# Side-chain swaps in a minibinder for the adenylylsulfate reductase alpha-subunit

The target was the adenylylsulfate reductase alpha-subunit from Actinacidiphila, possibly a single domain of it.

Target sequence: MSSSYLRRLADECEGGAGRIRTTTAAAEEAGWEIARQDDGWSFVTSVTDMHARWEALNKVIVGRLHEAAGNFRDSADAFDGTDAATGFDLDFRH

Starting binder: MSEYDIKRKKILEAIRKLYGALFSKLAKLIEKNKNLSKEAKEFLETILELIKFAAAESIYYFSKLISAAEKQGKKKYIEQLEKILEKLKKAEKS

Co-folded model of the target and the binder:
């Protein structure tokens, strides 16, 4: 396993995080618009609740993908510094 | 088939493609990197499960949002749904 391979893994994770973040943003504006126009009814509250759960899940996914990417890069940096025993596996302990 | 039915089909398909592509890429990352520690593999597999939950929540959210728009019957909601679809397609291409 090379440092370039570890950096490619990190790039894949950050790419995934970006896609999820963009997906969340794509729906946020329109969901807000519909909820604001359709106020005062329990159906609107249900849509808002579903949006919030969906957004929360996406944020957790994004955070975990960033953490994985950071750990892959730390492993690549350690590998380049001749500390090949460290990195991805050790950083996931916490 | 109504215009809302067409938008529903297209939006839900875009969502399935978006989360499906991310799931597939991460699953391949785990499969191709057999030197991952047990802890690293389990961390990434947790992200796969979150992606599945987020896909399911997204389907529920957009199904409800589209139904809310259809019930209200306002023409501006068709435009909002098209805007969502366009942004989802951009996120898919990213």

Every structure and binding effect described here was computed, and none was measured.

## Round 1: T46E and Q80I

With T46E and Q80I, the binder ranked lower than the starting design, which remained the baseline. Glu46 formed a salt bridge with target Arg64, which threonine had only grazed. Ile80 kept glutamine's contact with target Glu33 and added Ala30 and Ile34. Both looked helpful locally, but binder Tyr19 lost its hydrogen bond to target Trp54, and binder Leu65 traded target Ile34 for Phe43. These contacts offered no clear cause for the drop.

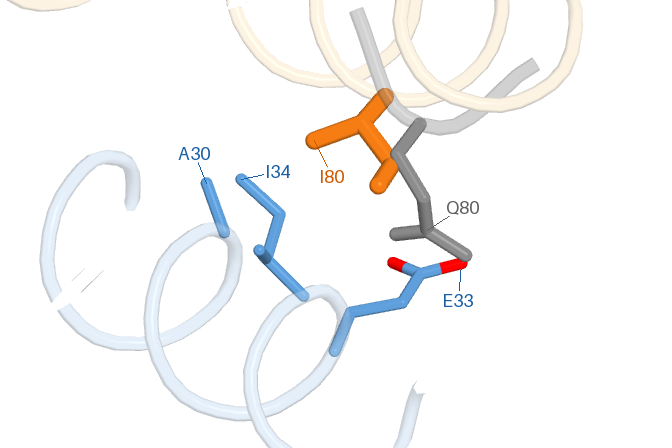
Q80I beside target Ala30, Glu33 and Ile34, with the old side chain gray, the new one orange and target residues blue. Only one of the repeated predictions is pictured each time, with dashes for its possible hydrogen bonds; the text counts only contacts that most of the models share.

## Round 2: F43Y and Y77E

The pair F43Y and Y77E underperformed the baseline in silico and was dropped. In the binder's second helix, Phe43 had rested against target Arg64, Glu67, Ala68 and Phe92, whereas tyrosine held only Ala68 and Phe92. In the third helix, Glu77 gave up tyrosine's contact with target Gln37 and put a negative charge near target Glu33. Reduced packing, charge repulsion or both could have been responsible.

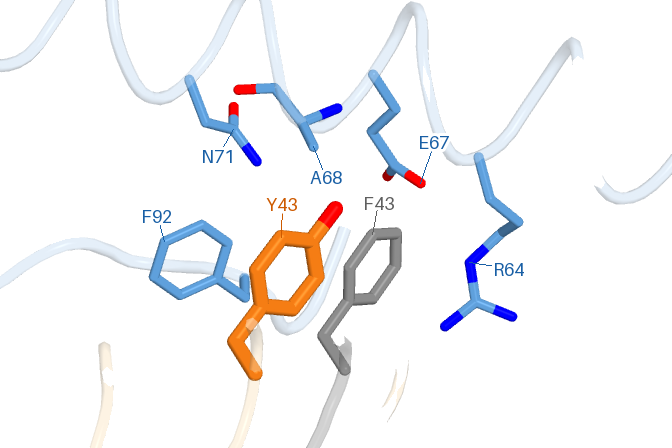
F43Y with target Arg64, Glu67, Ala68, Asn71 and Phe92.

## Round 3: Q72R and K87V

Swapping in Q72R and K87V ranked the binder far below the baseline. Binder Gln72 had lain against target Asp38, and binder Lys87 against target Ala26. Arginine near an aspartate might seem attractive, but the variant could not be placed reliably on the target, so there were no new contacts to interpret. Neither swap was kept.

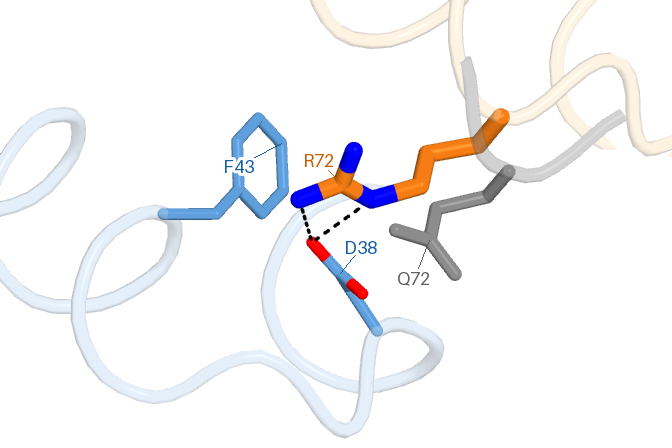
Q72R with target Asp38 and Phe43.

## Round 4: Y19F and Y77K

Predicted affinity fell with Y19F and Y77K, leaving the baseline unchanged. Tyr19, in the binder's first helix, had packed against target Ile20 and hydrogen-bonded to Trp54 and Asn58. Phenylalanine lacks the hydroxyl and kept only the packing. Lys77 merely brushed target Glu33, Ile34 and Gln37, forming no salt bridge to make up for the lost ring. Either loss may have mattered.

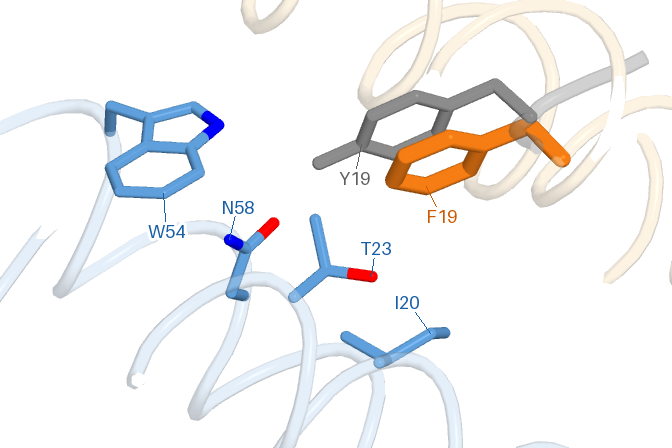
Y19F with target Ile20, Thr23, Trp54 and Asn58.

## Round 5: L18K and A40Q

L18K with A40Q brought a large fall in predicted affinity, and both were discarded. Binder Leu18 had packed against target Thr23, which the flexible, charged lysine hardly reached. Binder Ala40 had sat on target Phe92, while the longer glutamine met Phe72 instead. Binder Phe43 also lost Phe92, suggesting that a larger polar residue at position 40 disturbed this aromatic patch.

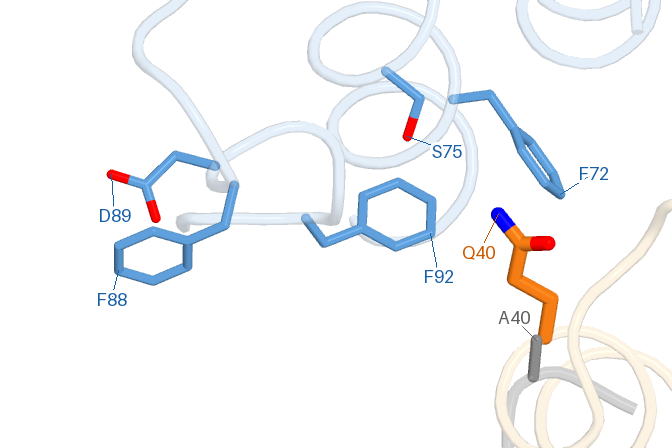
A40Q with target Phe72, Ser75, Phe88, Asp89 and Phe92.

## Round 6: Y19F and A68L

The design carrying Y19F and A68L ranked lower, so the baseline stood. Binder Phe19 again stayed on target Ile20 without the hydrogen bonds to Trp54 and Asn58. Binder Leu68 touched target Phe43 just as alanine had, so its extra bulk found no new partner. A second drop with Y19F suggested that the hydroxyl was useful, though the swap was never tested alone.

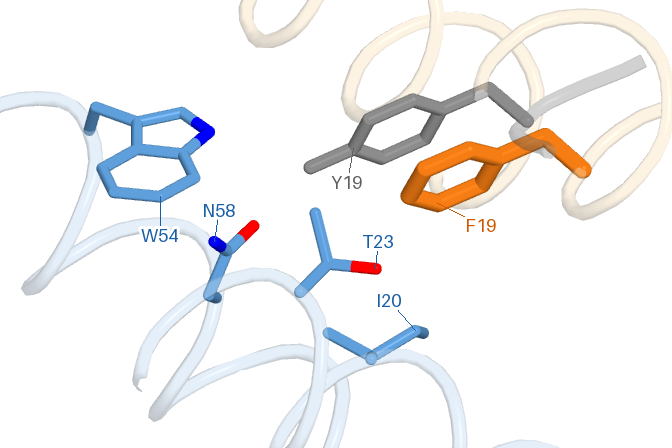
Y19F among target Ile20, Thr23, Trp54 and Asn58.

## Round 7: L44W and Y77M

Combining L44W and Y77M underperformed in silico, and neither was carried forward. Binder Leu44 had only skimmed target Ala68 and Phe72, whereas tryptophan packed against both and reached Cys13. Binder Met77 preserved tyrosine's contacts with target Ile34 and Gln37. However, binder Phe43 lost target Arg64, binder Ile47 lost target Leu65, and binder Tyr19 lost its bond to target Trp54. The large indole may have filled one space at its neighbours' expense.

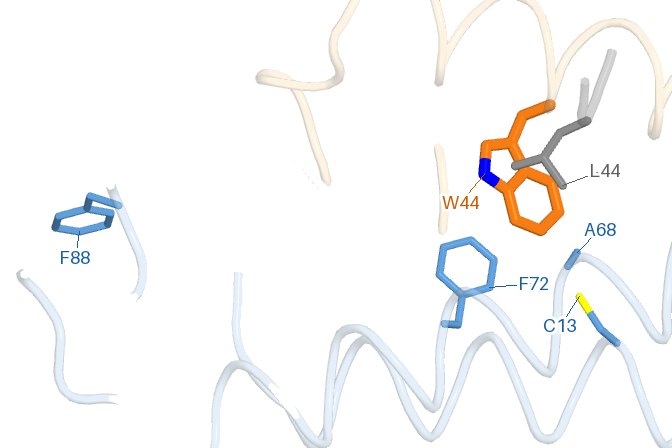
L44W with target Cys13, Ala68, Phe72 and Phe88.

## Round 8: I51L and L88Y

With I51L and L88Y, the binder ranked higher and became the new baseline. In the third helix, Leu88 had packed against target Ala26, and the broader tyrosine ring also covered Thr22 and Thr23. Binder Leu51 touched target Ile61 more lightly than isoleucine had.

The pose shifted too. Binder Ile15, Leu18 and Leu22 gained target Trp54, Ile20 and Leu65, respectively, while other contacts, including binder Ala40 on target Phe92, were lost. The ring's wider reach was a plausible benefit, but could not be separated from I51L or the movement.

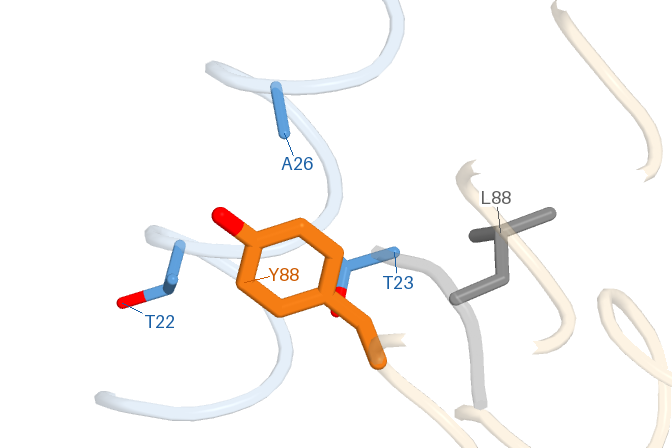
L88Y with target Thr22, Thr23 and Ala26.

## Round 9: L85E and E92R

Against the new baseline, predicted affinity fell steeply with L85E and E92R, so neither stayed. Binder Leu85 had lightly touched target Thr23, but glutamate found no stable partner. Binder Glu92 had lain against target Arg19, which Arg92 scarcely contacted, as might be expected of like charges. The pose moved, and binder Leu18 came away from target Ile20 and Thr23.

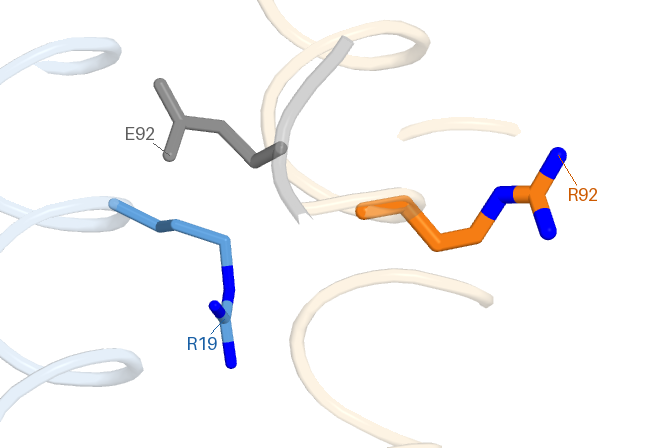
E92R beside target Arg19, with the old binder laid onto the new pose.

## Round 10: Y19L and A54L

Y19L plus A54L ranked much lower, and the baseline held. Binder Leu19 kept target Ile20 but could not hydrogen-bond to Trp54 or Asn58. Binder Leu54 retained alanine's contacts with target Leu57 and Ile61 and added Ile20. The pose shifted, again pulling binder Leu18 off target Ile20 and Thr23. Lost polar anchoring or crowding at position 54 could each explain this.

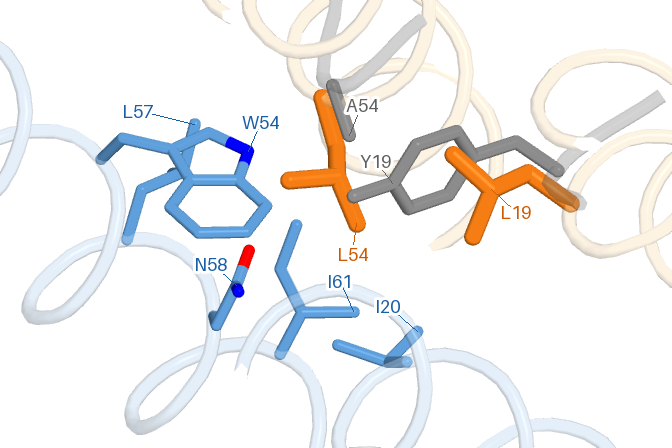
A54L and Y19L with target Ile20, Trp54, Leu57, Asn58 and Ile61.

## Round 11: N35D and Y88L

The variant with N35D and Y88L underperformed by a wide margin in silico and was set aside. Asn35, in a binder loop, had grazed target Met1, while aspartate made no lasting contact. Restoring leucine at binder position 88 kept target Thr23 but gave up Thr22 and Ala26, and the pose changed. This fitted a benefit from Tyr88, although the new loop charge could also have contributed.

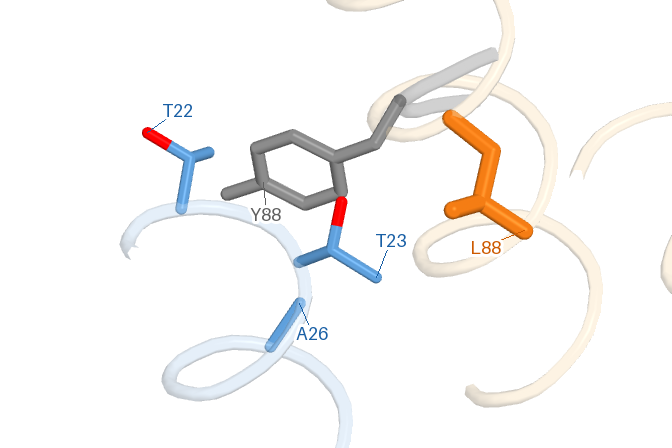
Y88L with target Thr22, Thr23 and Ala26.

## Round 12: F53E and S58T

Predicted affinity rose with F53E and S58T, and both joined the baseline. Binder Ser58 had hydrogen-bonded to target Trp54. Threonine kept that bond, added one to Asn58 and packed against Trp54, as suits a side chain with both a hydroxyl and a methyl. Binder Glu53 still lay against target Leu57, so that contact did not require a ring.

In the shifted pose, binder Leu26 gained target Leu9 and Phe72, and binder Leu29 gained Phe72. Binder Tyr19 lost its bond to target Trp54, which was evidently dispensable here. Thr58 offered the clearer chemical explanation, but neither swap was isolated.

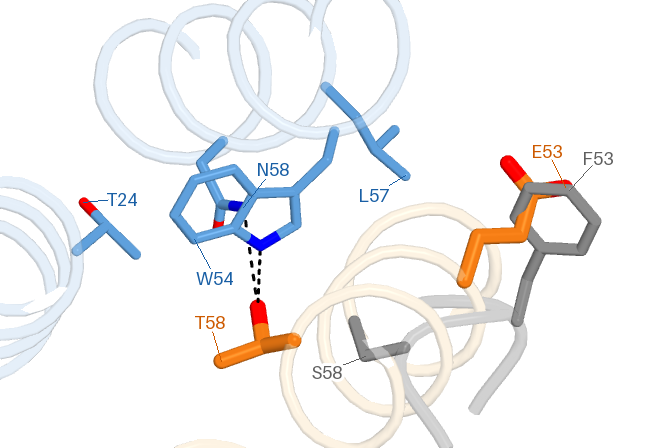
S58T and F53E with target Thr24, Trp54, Leu57 and Asn58.

## Round 13: D5E and Q80I

D5E and Q80I ranked far lower than the updated baseline and were not retained. Neither acid at binder position 5 had a consistent target contact, and by now neither did binder Gln80. Ile80 again reached target Ala30, Glu33 and Ile34, but binder Leu18, Leu26 and Ala40 lost target Ile20, Leu9 and Leu90, respectively. As in round 1, added packing at position 80 came with a poorer result, perhaps because it unsettled the fit elsewhere.

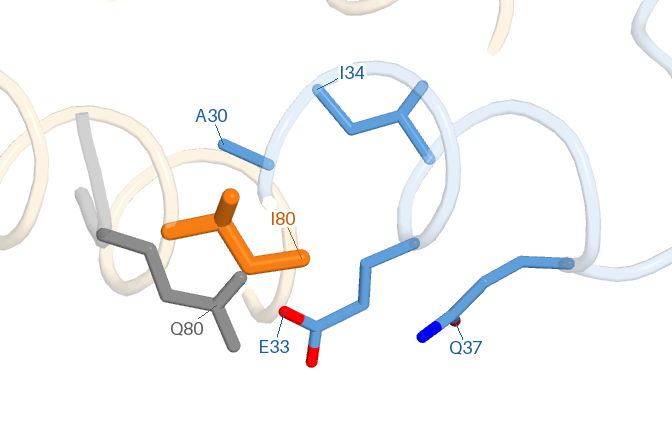
Q80I with target Ala30, Glu33, Ile34 and Gln37, with the old binder laid onto the new pose.

## Round 14: A54G and E86K

A54G together with E86K lowered predicted affinity, so the baseline stayed. Binder Ala54 had packed against target Leu57, whereas glycine made only glancing contact with Leu57 and Ile61. Nearby, binder Leu51, Glu53 and Glu57 lost target Ile61, Leu57 and Trp54, respectively. Binder position 86 had no regular target contact with either charge. Glycine was the likelier cause, since it removes a methyl and tends to loosen helices.

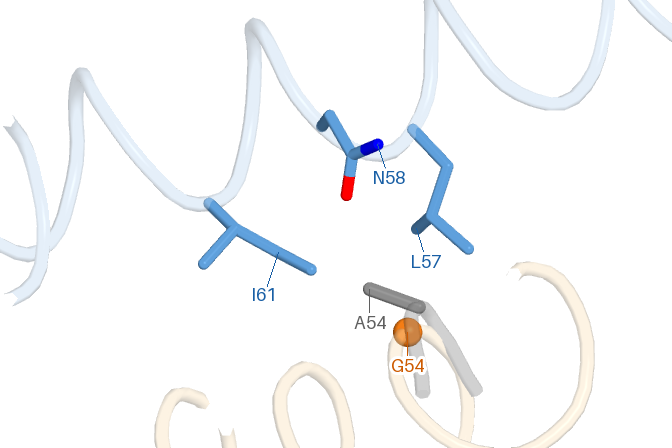
A54G with target Leu57, Asn58 and Ile61.

## Round 15: L36K and L50I

With L36K and L50I, the binder heavily underperformed in silico, and both were rejected. Binder Leu36 had packed from its loop against target Leu90, and binder Leu50 against target Val60 and Ile61. No dependable binding arrangement emerged for the variant. A charge at one hydrophobic contact and a beta-branched shape at the other were possible causes, but no contacts were available to check this.

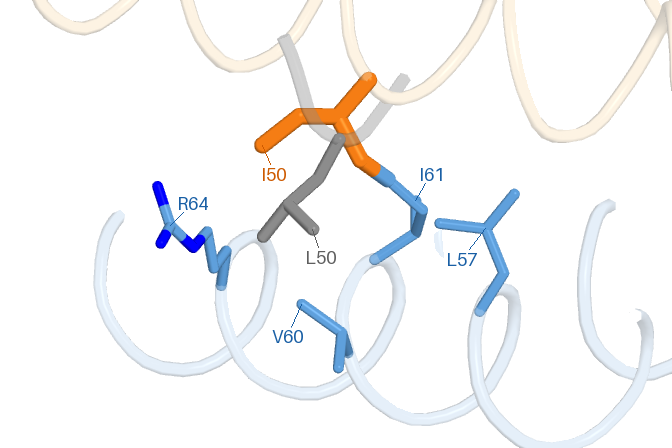
L50I with target Leu57, Val60, Ile61 and Arg64.

## Round 16: L29I and Y60F

The conservative pair L29I and Y60F ranked below the baseline and was left behind. Binder Leu29 had reached target Met1, Tyr5, Leu9, Phe72 and Leu90, but isoleucine kept only Leu9 and Phe72. Binder Phe60 packed on target Met50 just as tyrosine had. The visible loss lay mainly around position 29, where branching nearer the backbone may have shortened the side chain's reach.

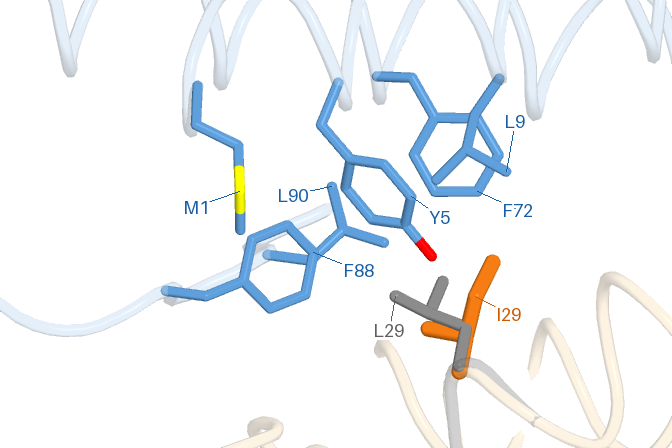
L29I with target Met1, Tyr5, Leu9, Phe72, Phe88 and Leu90.

## Round 17: L29I and Y61S

Predicted affinity fell sharply with L29I and Y61S, and the baseline was retained. Binder Ile29 now held only target Leu9. Binder Tyr61 had spanned target Ala27, Phe43, Val47, Met50, His51 and Trp54, while little serine touched only Met50, and the pose shifted. The drop exceeded that of round 16, which shared L29I, suggesting that losing the Tyr61 ring was especially costly.

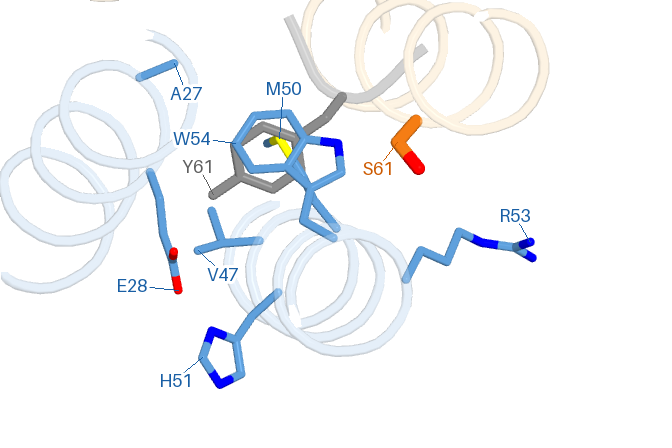
Y61S with target Ala27, Glu28, Val47, Met50, His51, Arg53 and Trp54.

## The best design and what the target wants

The best design came from round 12 and carried I51L, F53E, S58T and L88Y. It ranked far higher than the start, with a confidently predicted interface.

Final binder: MSEYDIKRKKILEAIRKLYGALFSKLAKLIEKNKNLSKEAKEFLETILELLKEAAAETIYYFSKLISAAEKQGKKKYIEQLEKILEKYKKAEKS

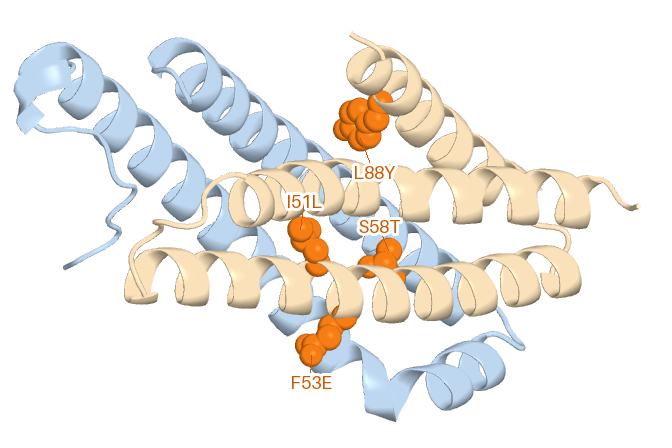
The final complex, with the target pale blue, the binder pale orange and side chains that differ from the start as orange spheres.

Because swaps came in pairs, preferences at single positions are inferences. At the centre, the predictions favored a large aromatic at binder position 61, spread over target Val47, Met50, His51 and Trp54. They also favored hydroxyl-bearing Tyr19 and Thr58 facing target Asn58, with Thr58 engaging Trp54 as well, and a small alanine at binder position 54 against target Leu57.

Along the rest of the interface, the predictions favored hydrophobic side chains of the right shape: binder Leu18 on target Ile20 and Thr23, Leu29 among target Tyr5, Leu9 and Phe72, Leu36 on target Leu90, Ala40 and Phe43 on target Phe92, and Leu50 on target Val60 and Ile61. On the binder's third helix, they favored Tyr77 over target Ile34, Tyr88 over target Thr22, and Glu92 for a salt bridge with target Arg19.

The predictions argued against like charges near target Arg19 or Glu33, charged replacements for the binder's packing leucines, and stripping the hydroxyl from Tyr19 or the ring from Tyr61. Extra hydrophobic packing at binder positions 44, 54 and 80 also appeared only in lower-ranked designs, so a new contact is worth judging by what the rest of the interface gives up.